Interviewer: Two sequences frame this conversation, the target's and the starting binder's.
Target, a plasmid maintenance system antidote protein from Clostridiaceae (possibly one domain of it): MLKLDIFKLRLSQARACLSVEELATKAEIARISLSRILNGESNATPKTIGKLAKALDVDVTELLKDEE
Starting design, a 94-residue minibinder: SKLSERKRRELYRIVARHKDYVREYLREHPENEDLRELFFAFDDMEDMLEEGEADEEEFEDVLDEVQELHEELRAEGLADDVSVEELFRVFRSN

Structure prediction before any mutation:
């Protein structure tokens, strides 16, 4: 299972200068879905992780938790 | 808690059908933000149901948002033939 790193996601969001609503719209996911992910209440699916990476113009691996 | 396999499959069929309905409305009203958000919500629900890891609370939160968006769209005179009631009936069934 791909595991999204919420801190890395928020860092990329900040670098892109996007609000939560702007990021959700650009990534084509519902705002409530993104809010739950950012608050640690939901896990993102691989498709959603891919959408976020595309919207933020970063490689998917920049959003994933490091291997342990 | 997770949705049962039977409920998940039934919800998937309903969600997929209604996503198609909303897509048609959005095509006719591409500037409408509520329709766009509604489409994203159905797409997210479809994705959750396909992955087989549909958390009940997560799905319910998205479904509640769908209900709110639908009420707003109906007040705008749109999306009258999108029925959220069927989704709630299936979701809340035992």
């Amino acid at each position: 299972m791909l595991k999204l790193d919420i801190f890395k996601l928020r860092l990329s969001q900040a670098r892109a200068c996007l609000s939560v609503e702007e990021l959700a719209t650009k990534a084509e996911i519902a705002r409530i879905s993104l809010s739950r992910i950012l608050n640690g209440e939901s896990n993102a699916t691989p498709k959603t992780i891919g959408k976020l990476a595309k919207a933020l113009d970063v490689d998917v691996t920049e959003l994933l938790k490091d291997e342990e | 808690s997770k949705l049962s396999e039977r409920k998940r499959r039934e919800l998937y069929r309903i969600v997929a059908r209604h996503k198609d309905y909303v897509r048609e409305y959005l095509r006719e009203h591409p500037e409408n933000e509520d329709l766009r958000e509604l489409f994203f919500a159905f797409d997210d629900m479809e994705d959750m149901l396909e992955e087989g890891e549909a958390d009940e609370e997560e799905f319910e939160d998205v479904l509640d948002e769908v209900q709110e968006l639908h009420e707003e769209l109906r007040a705008e005179g749109l999306a009258d033939d999108v029925s959220v009631e069927e989704l709630f009936r299936v979701f809340r069934s035992n």
Where do the two meet, and how is binding judged?

Designer: The starting model uses the binder's helices 2 and 3. On helix 2, Phe40 covers the target's Glu28, Ile29 and Ala30, Glu37 reaches target Arg31, and Asp44 hydrogen-bonds to target Ser33 and the backbone of target Ala30. Further along, Asp43 and Asp47 face target Lys47, with target Thr45 and Lys51 close by. On helix 3, Glu58, Asp61 and Glu65 meet the target's Ser42, Arg36 and Ile32. The structures are modelled, and every verdict on binding comes from a computed judgement of the interface, not a measurement.

Interviewer: The first variant carries two edits, Asp47 to Lys on helix 2 and Val62 to Thr on helix 3. Can you tell me whether the pair is predicted to improve or worsen binding to the target?

Designer: Worsens it, by a wide margin in the prediction, so the parent stays as it is. In the parent, Asp47 hydrogen-bonds to target Thr45 and lies against target Lys47, while Val62 only grazes target Ile32 and Ser33. The variant has no dependable modelled pose, so its new contacts can't be read. A likely factor is that Lys47 of the binder puts a positive charge near the target's own Lys47, but the edits aren't separated.

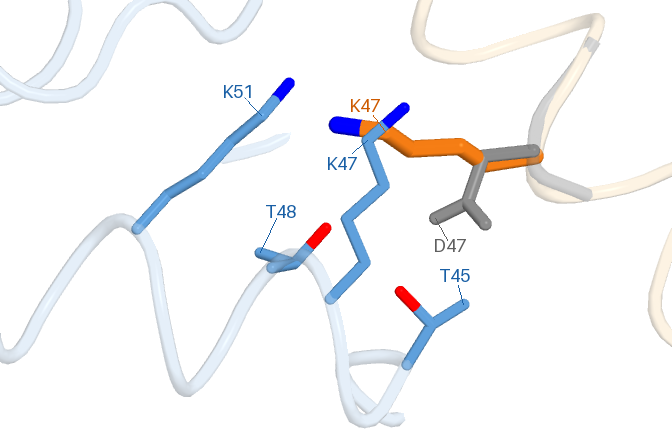
Asp47 to Lys laid onto the earlier design's pose, with the old side chain gray, the new one orange and the target's Thr45, Lys47, Thr48 and Lys51 blue. Dashes in these pictures mark polar contacts in a single prediction; some don't hold up in repeat predictions, and the text doesn't count them.

Interviewer: Next, Glu51 to Ala on helix 2 together with Glu58 to Asp on helix 3. What verdict would you give the pair for predicted binding?

Designer: Favourable; predicted binding goes up, and both edits are carried into the new parent. Glu51 rests on target Thr45, and Ala51 keeps only a trace of that contact. Glu58 touches target Ser42; Asp58 still does, and adds a hydrogen bond to it and a salt bridge with target Arg36. The new charge pairing may help, though the pair can't say which edit matters.

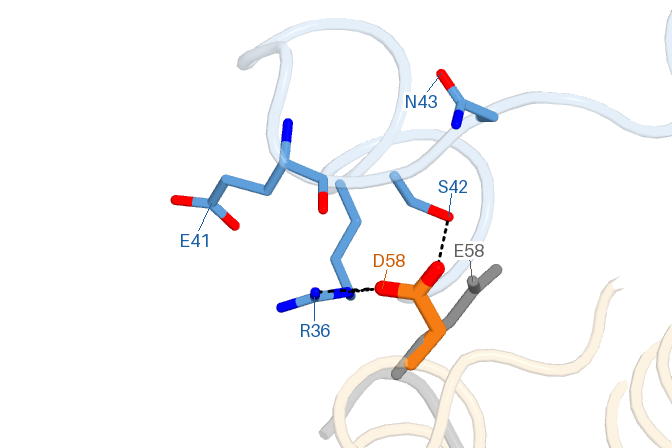
Glu58 to Asp, beside the target's Arg36, Glu41, Ser42 and Asn43.

Interviewer: Ala41 to Tyr and Asp44 to Asn, both on helix 2. Categorise the pair: affinity-enhancing, affinity-reducing or affinity-neutral, as predicted?

Designer: Affinity-reducing, and strongly so in the prediction; the parent is unchanged. Ala41 lightly meets target Ala30, and Asp44 touches target Ile29 while hydrogen-bonding to target Ser33 and the backbone of target Ala30. No trustworthy pose emerges for the variant. Tyr is much bulkier than Ala and Asn lacks Asp's charge, so either edit could be responsible.

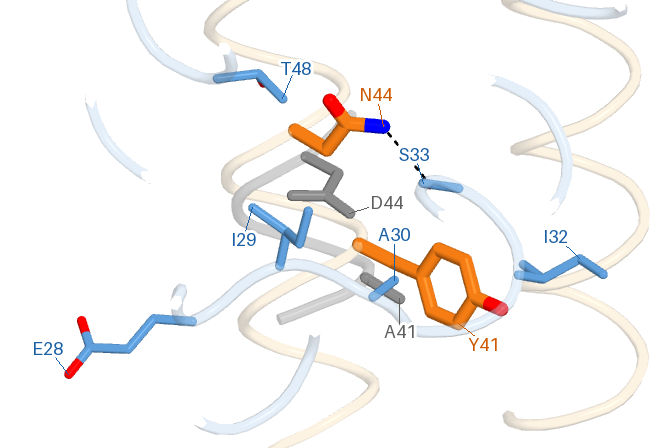
Ala41 to Tyr and Asp44 to Asn, near the target's Glu28, Ile29, Ala30, Ile32, Ser33 and Thr48.

Interviewer: Asp47 to Leu, alone. Could you say whether it is a favourable change for predicted binding?

Designer: No, unfavourable, and the predicted loss is large. The parent keeps Asp47, with its hydrogen bond to target Thr45 and its contact with target Lys47. The Leu47 variant has no reliable pose to inspect. Leu has neither charge nor hydrogen-bonding groups in its side chain, which plausibly makes it a poor partner for a Thr and a Lys. Here the edit stands alone, so the result belongs to position 47.

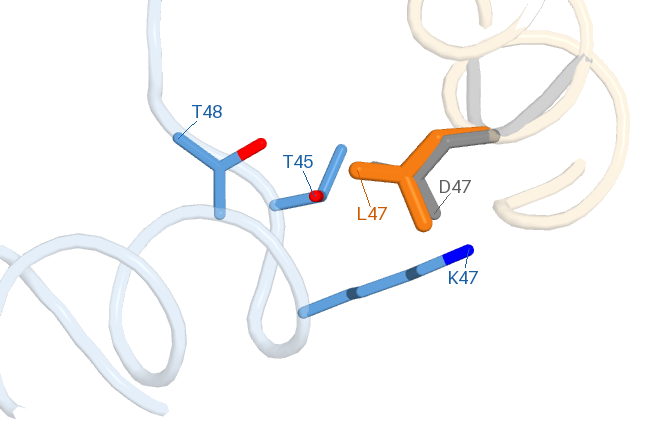
Asp47 to Leu laid onto the earlier design's pose, with the target's Thr45, Lys47 and Thr48.

Interviewer: Phe40 to Ala on helix 2. Can you tell me whether it is predicted to improve or worsen binding?

Designer: Worsens it, again by a wide predicted margin, and Phe40 stays in the parent. Phe40 spreads over target Glu28, Ile29 and Ala30; Ala40 reaches only Ile29. The simplest inference is size: a methyl group is too small to cover the same patch.

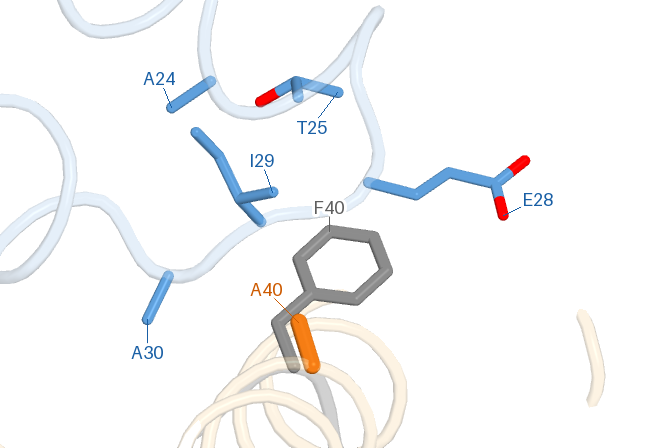
Phe40 to Ala, against the target's Ala24, Thr25, Glu28, Ile29 and Ala30.

Interviewer: Glu37 to Asp on helix 2 with Asp61 to Glu on helix 3. What verdict for predicted binding?

Designer: Neutral; predicted binding is flat, and neither edit is adopted. In the parent, Glu37 lies along target Ala30 and Arg31, pairs with the charge of Arg31 and hydrogen-bonds to its backbone. The shorter Asp37 holds no lasting contact with the target. Glu61 still touches target Arg36 but loses the salt bridge Asp61 makes. Those losses would suggest a worse result, so the contacts don't explain the tie.

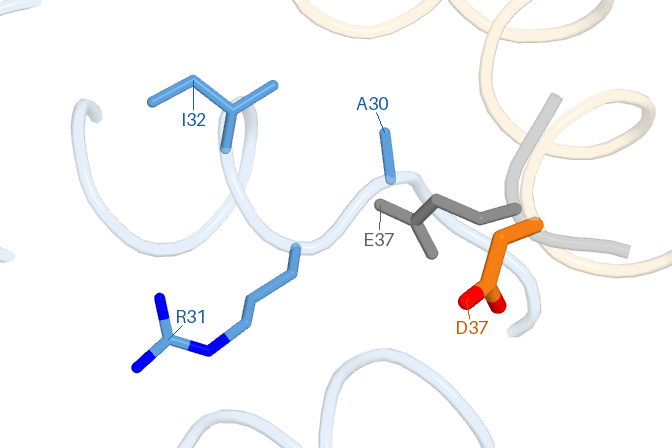
Glu37 to Asp, near the target's Ala30, Arg31 and Ile32.

Interviewer: Asp43 to Glu and Asp47 to Gln, both on helix 2. Affinity-enhancing, affinity-reducing or affinity-neutral, as predicted?

Designer: Affinity-reducing, by a large predicted step, so the parent holds. Asp43 forms salt bridges with target Lys47 and Lys51, and Asp47 serves target Thr45 and Lys47. The model gives no dependable pose for the variant. Gln47 is polar but uncharged, and losing a negative charge beside a Lys is a plausible cost. Whether Glu43 does harm by itself remains open.

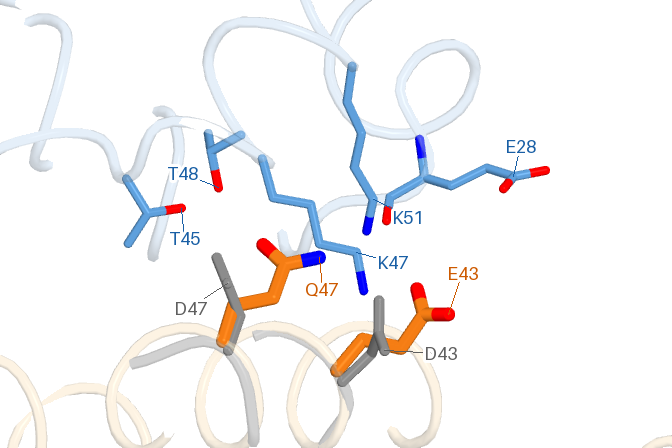
Asp43 to Glu and Asp47 to Gln laid onto the earlier design's pose, with the target's Glu28, Thr45, Lys47, Thr48 and Lys51.

Interviewer: Phe40 to Val on helix 2, plus Asp58 to Gly on helix 3. Could you say whether the pair is predicted to be favourable?

Designer: No, unfavourable; predicted binding drops, and the parent is retained. Val40 keeps target Glu28 and Ile29 but gives up Ala30. Gly58 has no side chain to replace Asp58's salt bridge with target Arg36 or its hydrogen bond to target Ser42. The binder's Asp55, in a loop, picks up both of those interactions, yet Glu37 loses its contacts with target Ala30 and its hydrogen bond to the Arg31 backbone. The shares of the two edits can't be told apart.

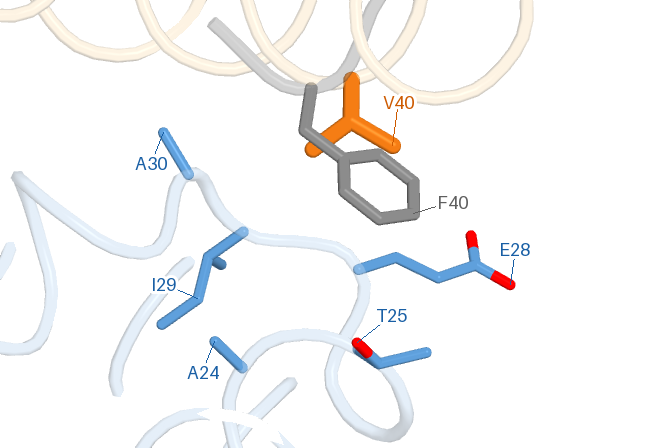
Phe40 to Val, against the target's Ala24, Thr25, Glu28, Ile29 and Ala30.

Interviewer: Asp61 to Ala on helix 3. Is it predicted to improve or worsen binding?

Designer: Improves it, in the prediction, and Ala61 joins the parent. Asp61 both touches target Arg36 and forms a salt bridge with it; Ala61 keeps the touch without the salt bridge. Losing a charge pair and still gaining is not something the contacts explain. It does show that this particular salt bridge isn't needed for a good prediction.

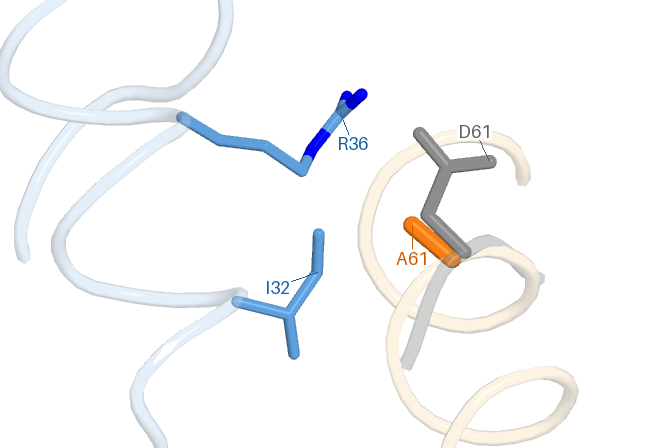
Asp61 to Ala, beside the target's Ile32 and Arg36.

Interviewer: Ala41 to Met on helix 2 and Glu65 to Met on helix 3. What verdict for predicted binding?

Designer: Unfavourable; predicted binding falls sharply, and the parent stands. Met41 gains contact with target Ala30 and Ile32, where Ala41 had only a light touch on Ala30. But Met65 loses Glu65's hold on target Ile32, and nearby Asp58 and Ala61 lose contacts with target Ser42 and Arg36. The bulkier residue at 41 may be shifting helix 3, though the pair leaves that unproven.

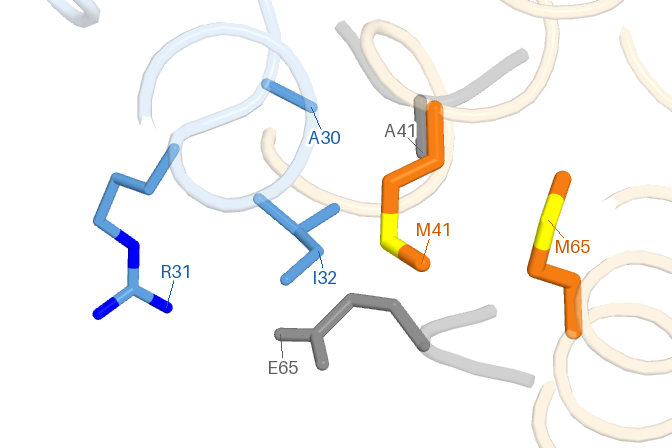
Ala41 to Met and Glu65 to Met, around the target's Ala30, Arg31 and Ile32.

Interviewer: Phe40 to Ala again, now on the parent with Ala51, Asp58 and Ala61. Affinity-enhancing, affinity-reducing or affinity-neutral, as predicted?

Designer: Affinity-reducing in the prediction, a plain loss rather than the large one seen before, and Phe40 stays. Ala40 once more touches only target Ile29, where Phe40 also covers Glu28 and Ala30. Binder Glu37 loses its contact with target Ala30 too. The same inference fits: Ala is too small for this patch.

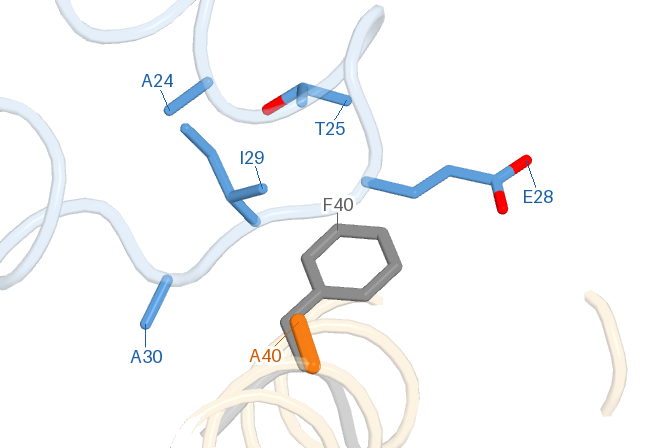
Phe40 to Ala on the later parent, with the target's Ala24, Thr25, Glu28, Ile29 and Ala30.

Interviewer: Asp44 to Ser on helix 2. Could you say whether it is predicted to be favourable?

Designer: No, unfavourable, with a large predicted loss; the parent keeps Asp44. Ser44 retains the hydrogen bond to the backbone of target Ala30, but not the one to target Ser33 or the contact with target Ile29. Glu37 and Phe40 also let go of Ala30, and new contacts from Val62 and Glu65 to target Ile32 don't make up for it. Ser is smaller and uncharged, which probably limits what it can hold.

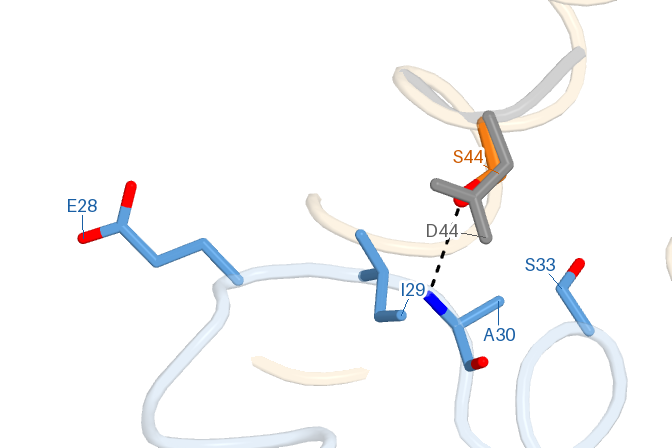
Asp44 to Ser, near the target's Glu28, Ile29, Ala30 and Ser33.

Interviewer: Asp44 to Glu, then, which keeps the charge. Is it predicted to improve or worsen binding?

Designer: Worsens it, and again the predicted loss is large, so Asp44 remains. Glu44 keeps both hydrogen bonds, to target Ser33 and to the Ala30 backbone, and loses only the contact with target Ile29. That seems a small change for so big a drop. The extra length of Glu may fit poorly here, but the contacts alone don't settle it.

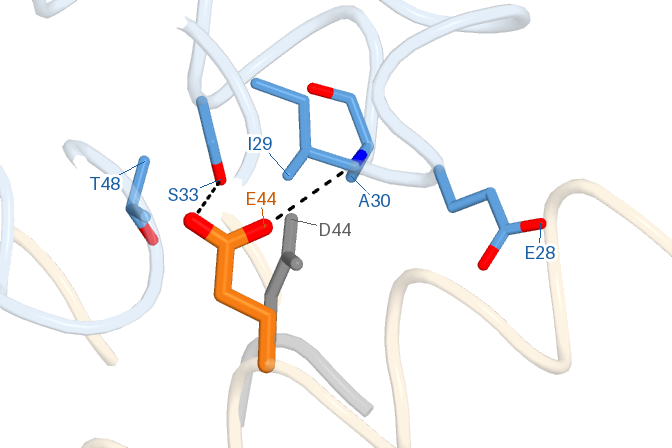
Asp44 to Glu, near the target's Glu28, Ile29, Ala30, Ser33 and Thr48.

Interviewer: Phe40 to Asn on helix 2 with Glu65 to Ile on helix 3. What verdict for predicted binding?

Designer: Neutral; predicted binding is flat, and the parent is unchanged. Asn40 still meets target Glu28 and Ile29 but not Ala30, and Ile65 rests on target Ile32 as Glu65 does. Ile against Ile is a reasonable greasy match that might offset a weaker residue at 40, but only separate variants could show that.

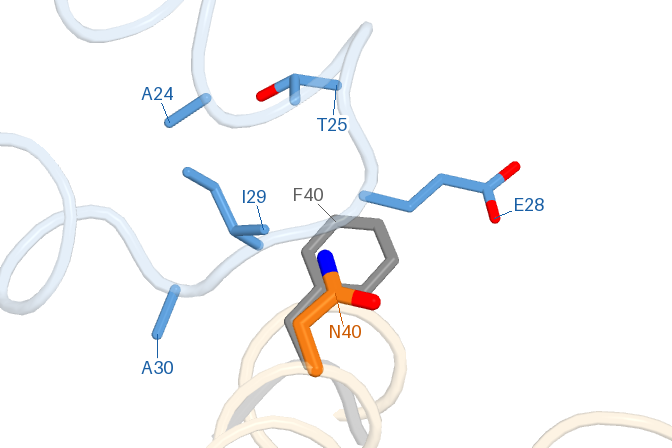
Phe40 to Asn, against the target's Ala24, Thr25, Glu28, Ile29 and Ala30.

Interviewer: Two on helix 3: Asp58 to Tyr and Val62 to His. Affinity-enhancing, affinity-reducing or affinity-neutral, as predicted?

Designer: Affinity-enhancing in the prediction, and both edits enter the parent. Tyr58 gives up Asp58's salt bridge with target Arg36 and hydrogen bond to target Ser42, keeping only faint contact there. His62 settles against target Ile32 and Ser33 and hydrogen-bonds to Ser33, where Val62 hardly made contact. Elsewhere, Asp44 gains contact with target Ser33, Met48 with target Thr45, and loop residue Glu53 a hydrogen bond to target Asn43. His can hydrogen-bond where Val cannot, a plausible part of the gain, but the edits came together.

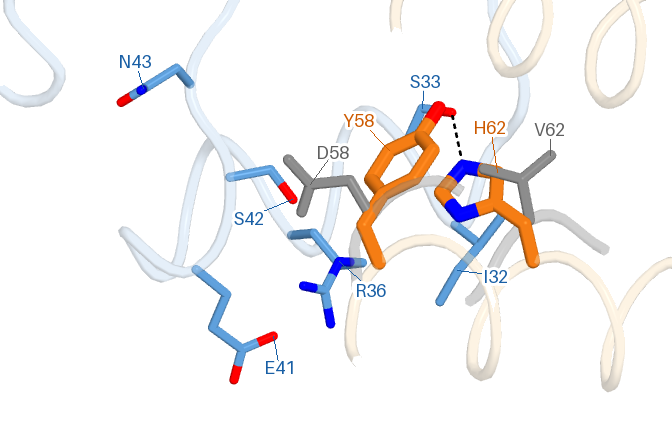
Asp58 to Tyr and Val62 to His, around the target's Ile32, Ser33, Arg36, Glu41, Ser42 and Asn43.

Interviewer: Asp55 to Arg, in the loop before helix 3. Could you say whether it is predicted to be favourable?

Designer: No, unfavourable, and by a large predicted margin; Asp55 stays. Asp55 sits at the edge of target Arg36, and Arg55 turns up faintly near target Glu41 instead. Tyr58 gains firmer contact with target Arg36 and Ser42, but the Glu53 hydrogen bond to target Asn43 and the Met48 contact with target Thr45 disappear. Swapping a negative charge for a positive one near Arg36 likely adds repulsion.

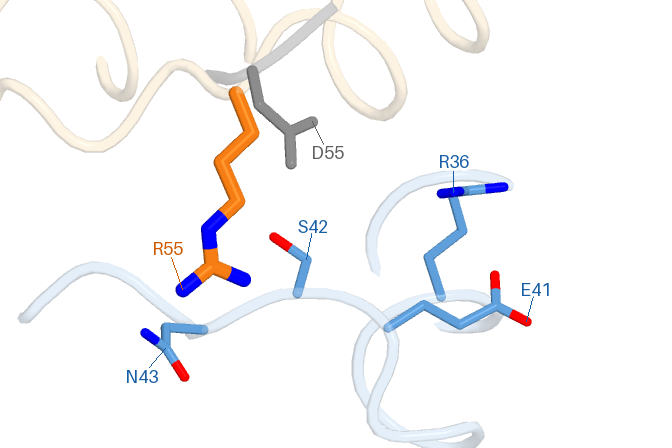
Asp55 to Arg, near the target's Arg36, Glu41, Ser42 and Asn43.

Interviewer: Glu53 to Met, in the same loop. Is it predicted to improve or worsen binding?

Designer: Neither; it looks neutral in the prediction, and Glu53 is kept. Met53 trades the hydrogen bond to target Asn43 for contact with target Asn43 and Thr45, while His62 loses its contact with target Ser33. A flexible, greasy side chain may simply swap one modest interaction for another.

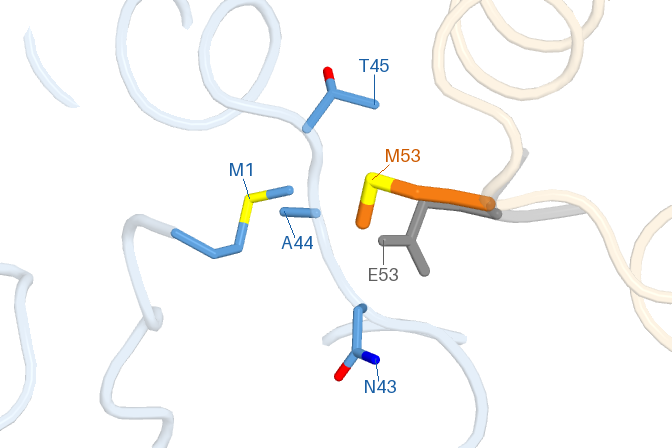
Glu53 to Met, beside the target's Met1, Asn43, Ala44 and Thr45.

Interviewer: Glu53 to Met once more, this time with Tyr58 to Asp. What verdict for predicted binding?

Designer: Neutral; predicted binding is flat, and the parent stands. Met53 makes the same contacts with target Asn43 and Thr45. Asp58 restores the salt bridge with target Arg36 and the hydrogen bond to target Ser42, but Asp44 and His62 lose contact with target Ser33, and Met48 with target Thr45. Those gains and losses may cancel.

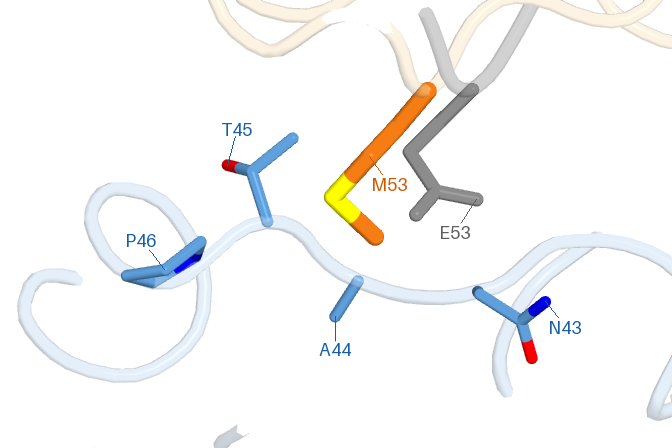
Glu53 to Met in the variant that also carries Tyr58 to Asp, with the target's Asn43, Ala44, Thr45 and Pro46.

Interviewer: Which design stands as the overall best, and what does this target want from a binder?

Designer: The best is the parent carrying Ala51, Tyr58, Ala61 and His62, predicted to bind far better than the start.
Final design: SKLSERKRRELYRIVARHKDYVREYLREHPENEDLRELFFAFDDMEDMLEAGEADEEYFEAHLDEVQELHEELRAEGLADDVSVEELFRVFRSN

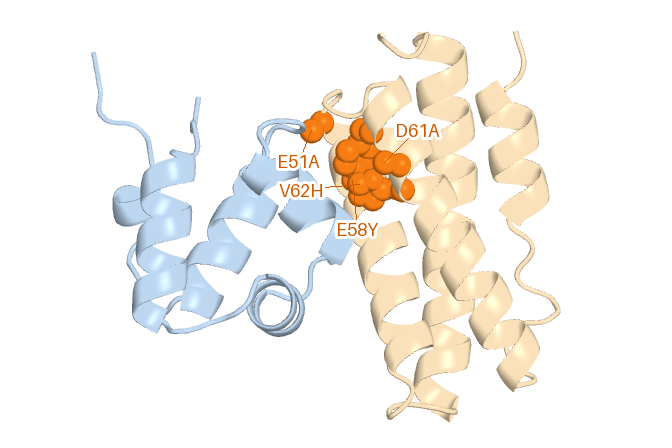
The whole final complex, target pale blue and binder pale orange, with the side chains that differ from the start as orange spheres.

Designer: The predictions favor a helix 2 that keeps its acids. Asp47, facing target Thr45 and Lys47, is the clearest case: Leu alone is far worse, and Lys and Gln fare badly in pairs. Asp44, at target Ile29, Ala30 and Ser33, tolerates neither Ser nor the longer Glu. Asp43 pairs with target Lys47 and Lys51, but was changed only alongside Asp47.

At position 40 the predictions favor a side chain broad enough to cover target Glu28, Ile29 and Ala30. Phe does this and Ala falls short twice, though Asn came out level when paired with Ile65, so an aromatic ring isn't proven essential. Bulk at position 41 is a risk, seen only in pairs.

On helix 3, a small Ala61 against target Arg36 is favored over Asp. His62, which can hydrogen-bond to target Ser33, looks promising, though it arrived with Tyr58. Position 58 seems to accept Tyr or Asp. In the loop, avoid a positive charge at 55, near target Arg36; position 53 is more forgiving. Above all, don't count contacts alone: removing one salt bridge helped the prediction, and keeping both hydrogen bonds at 44 didn't save it.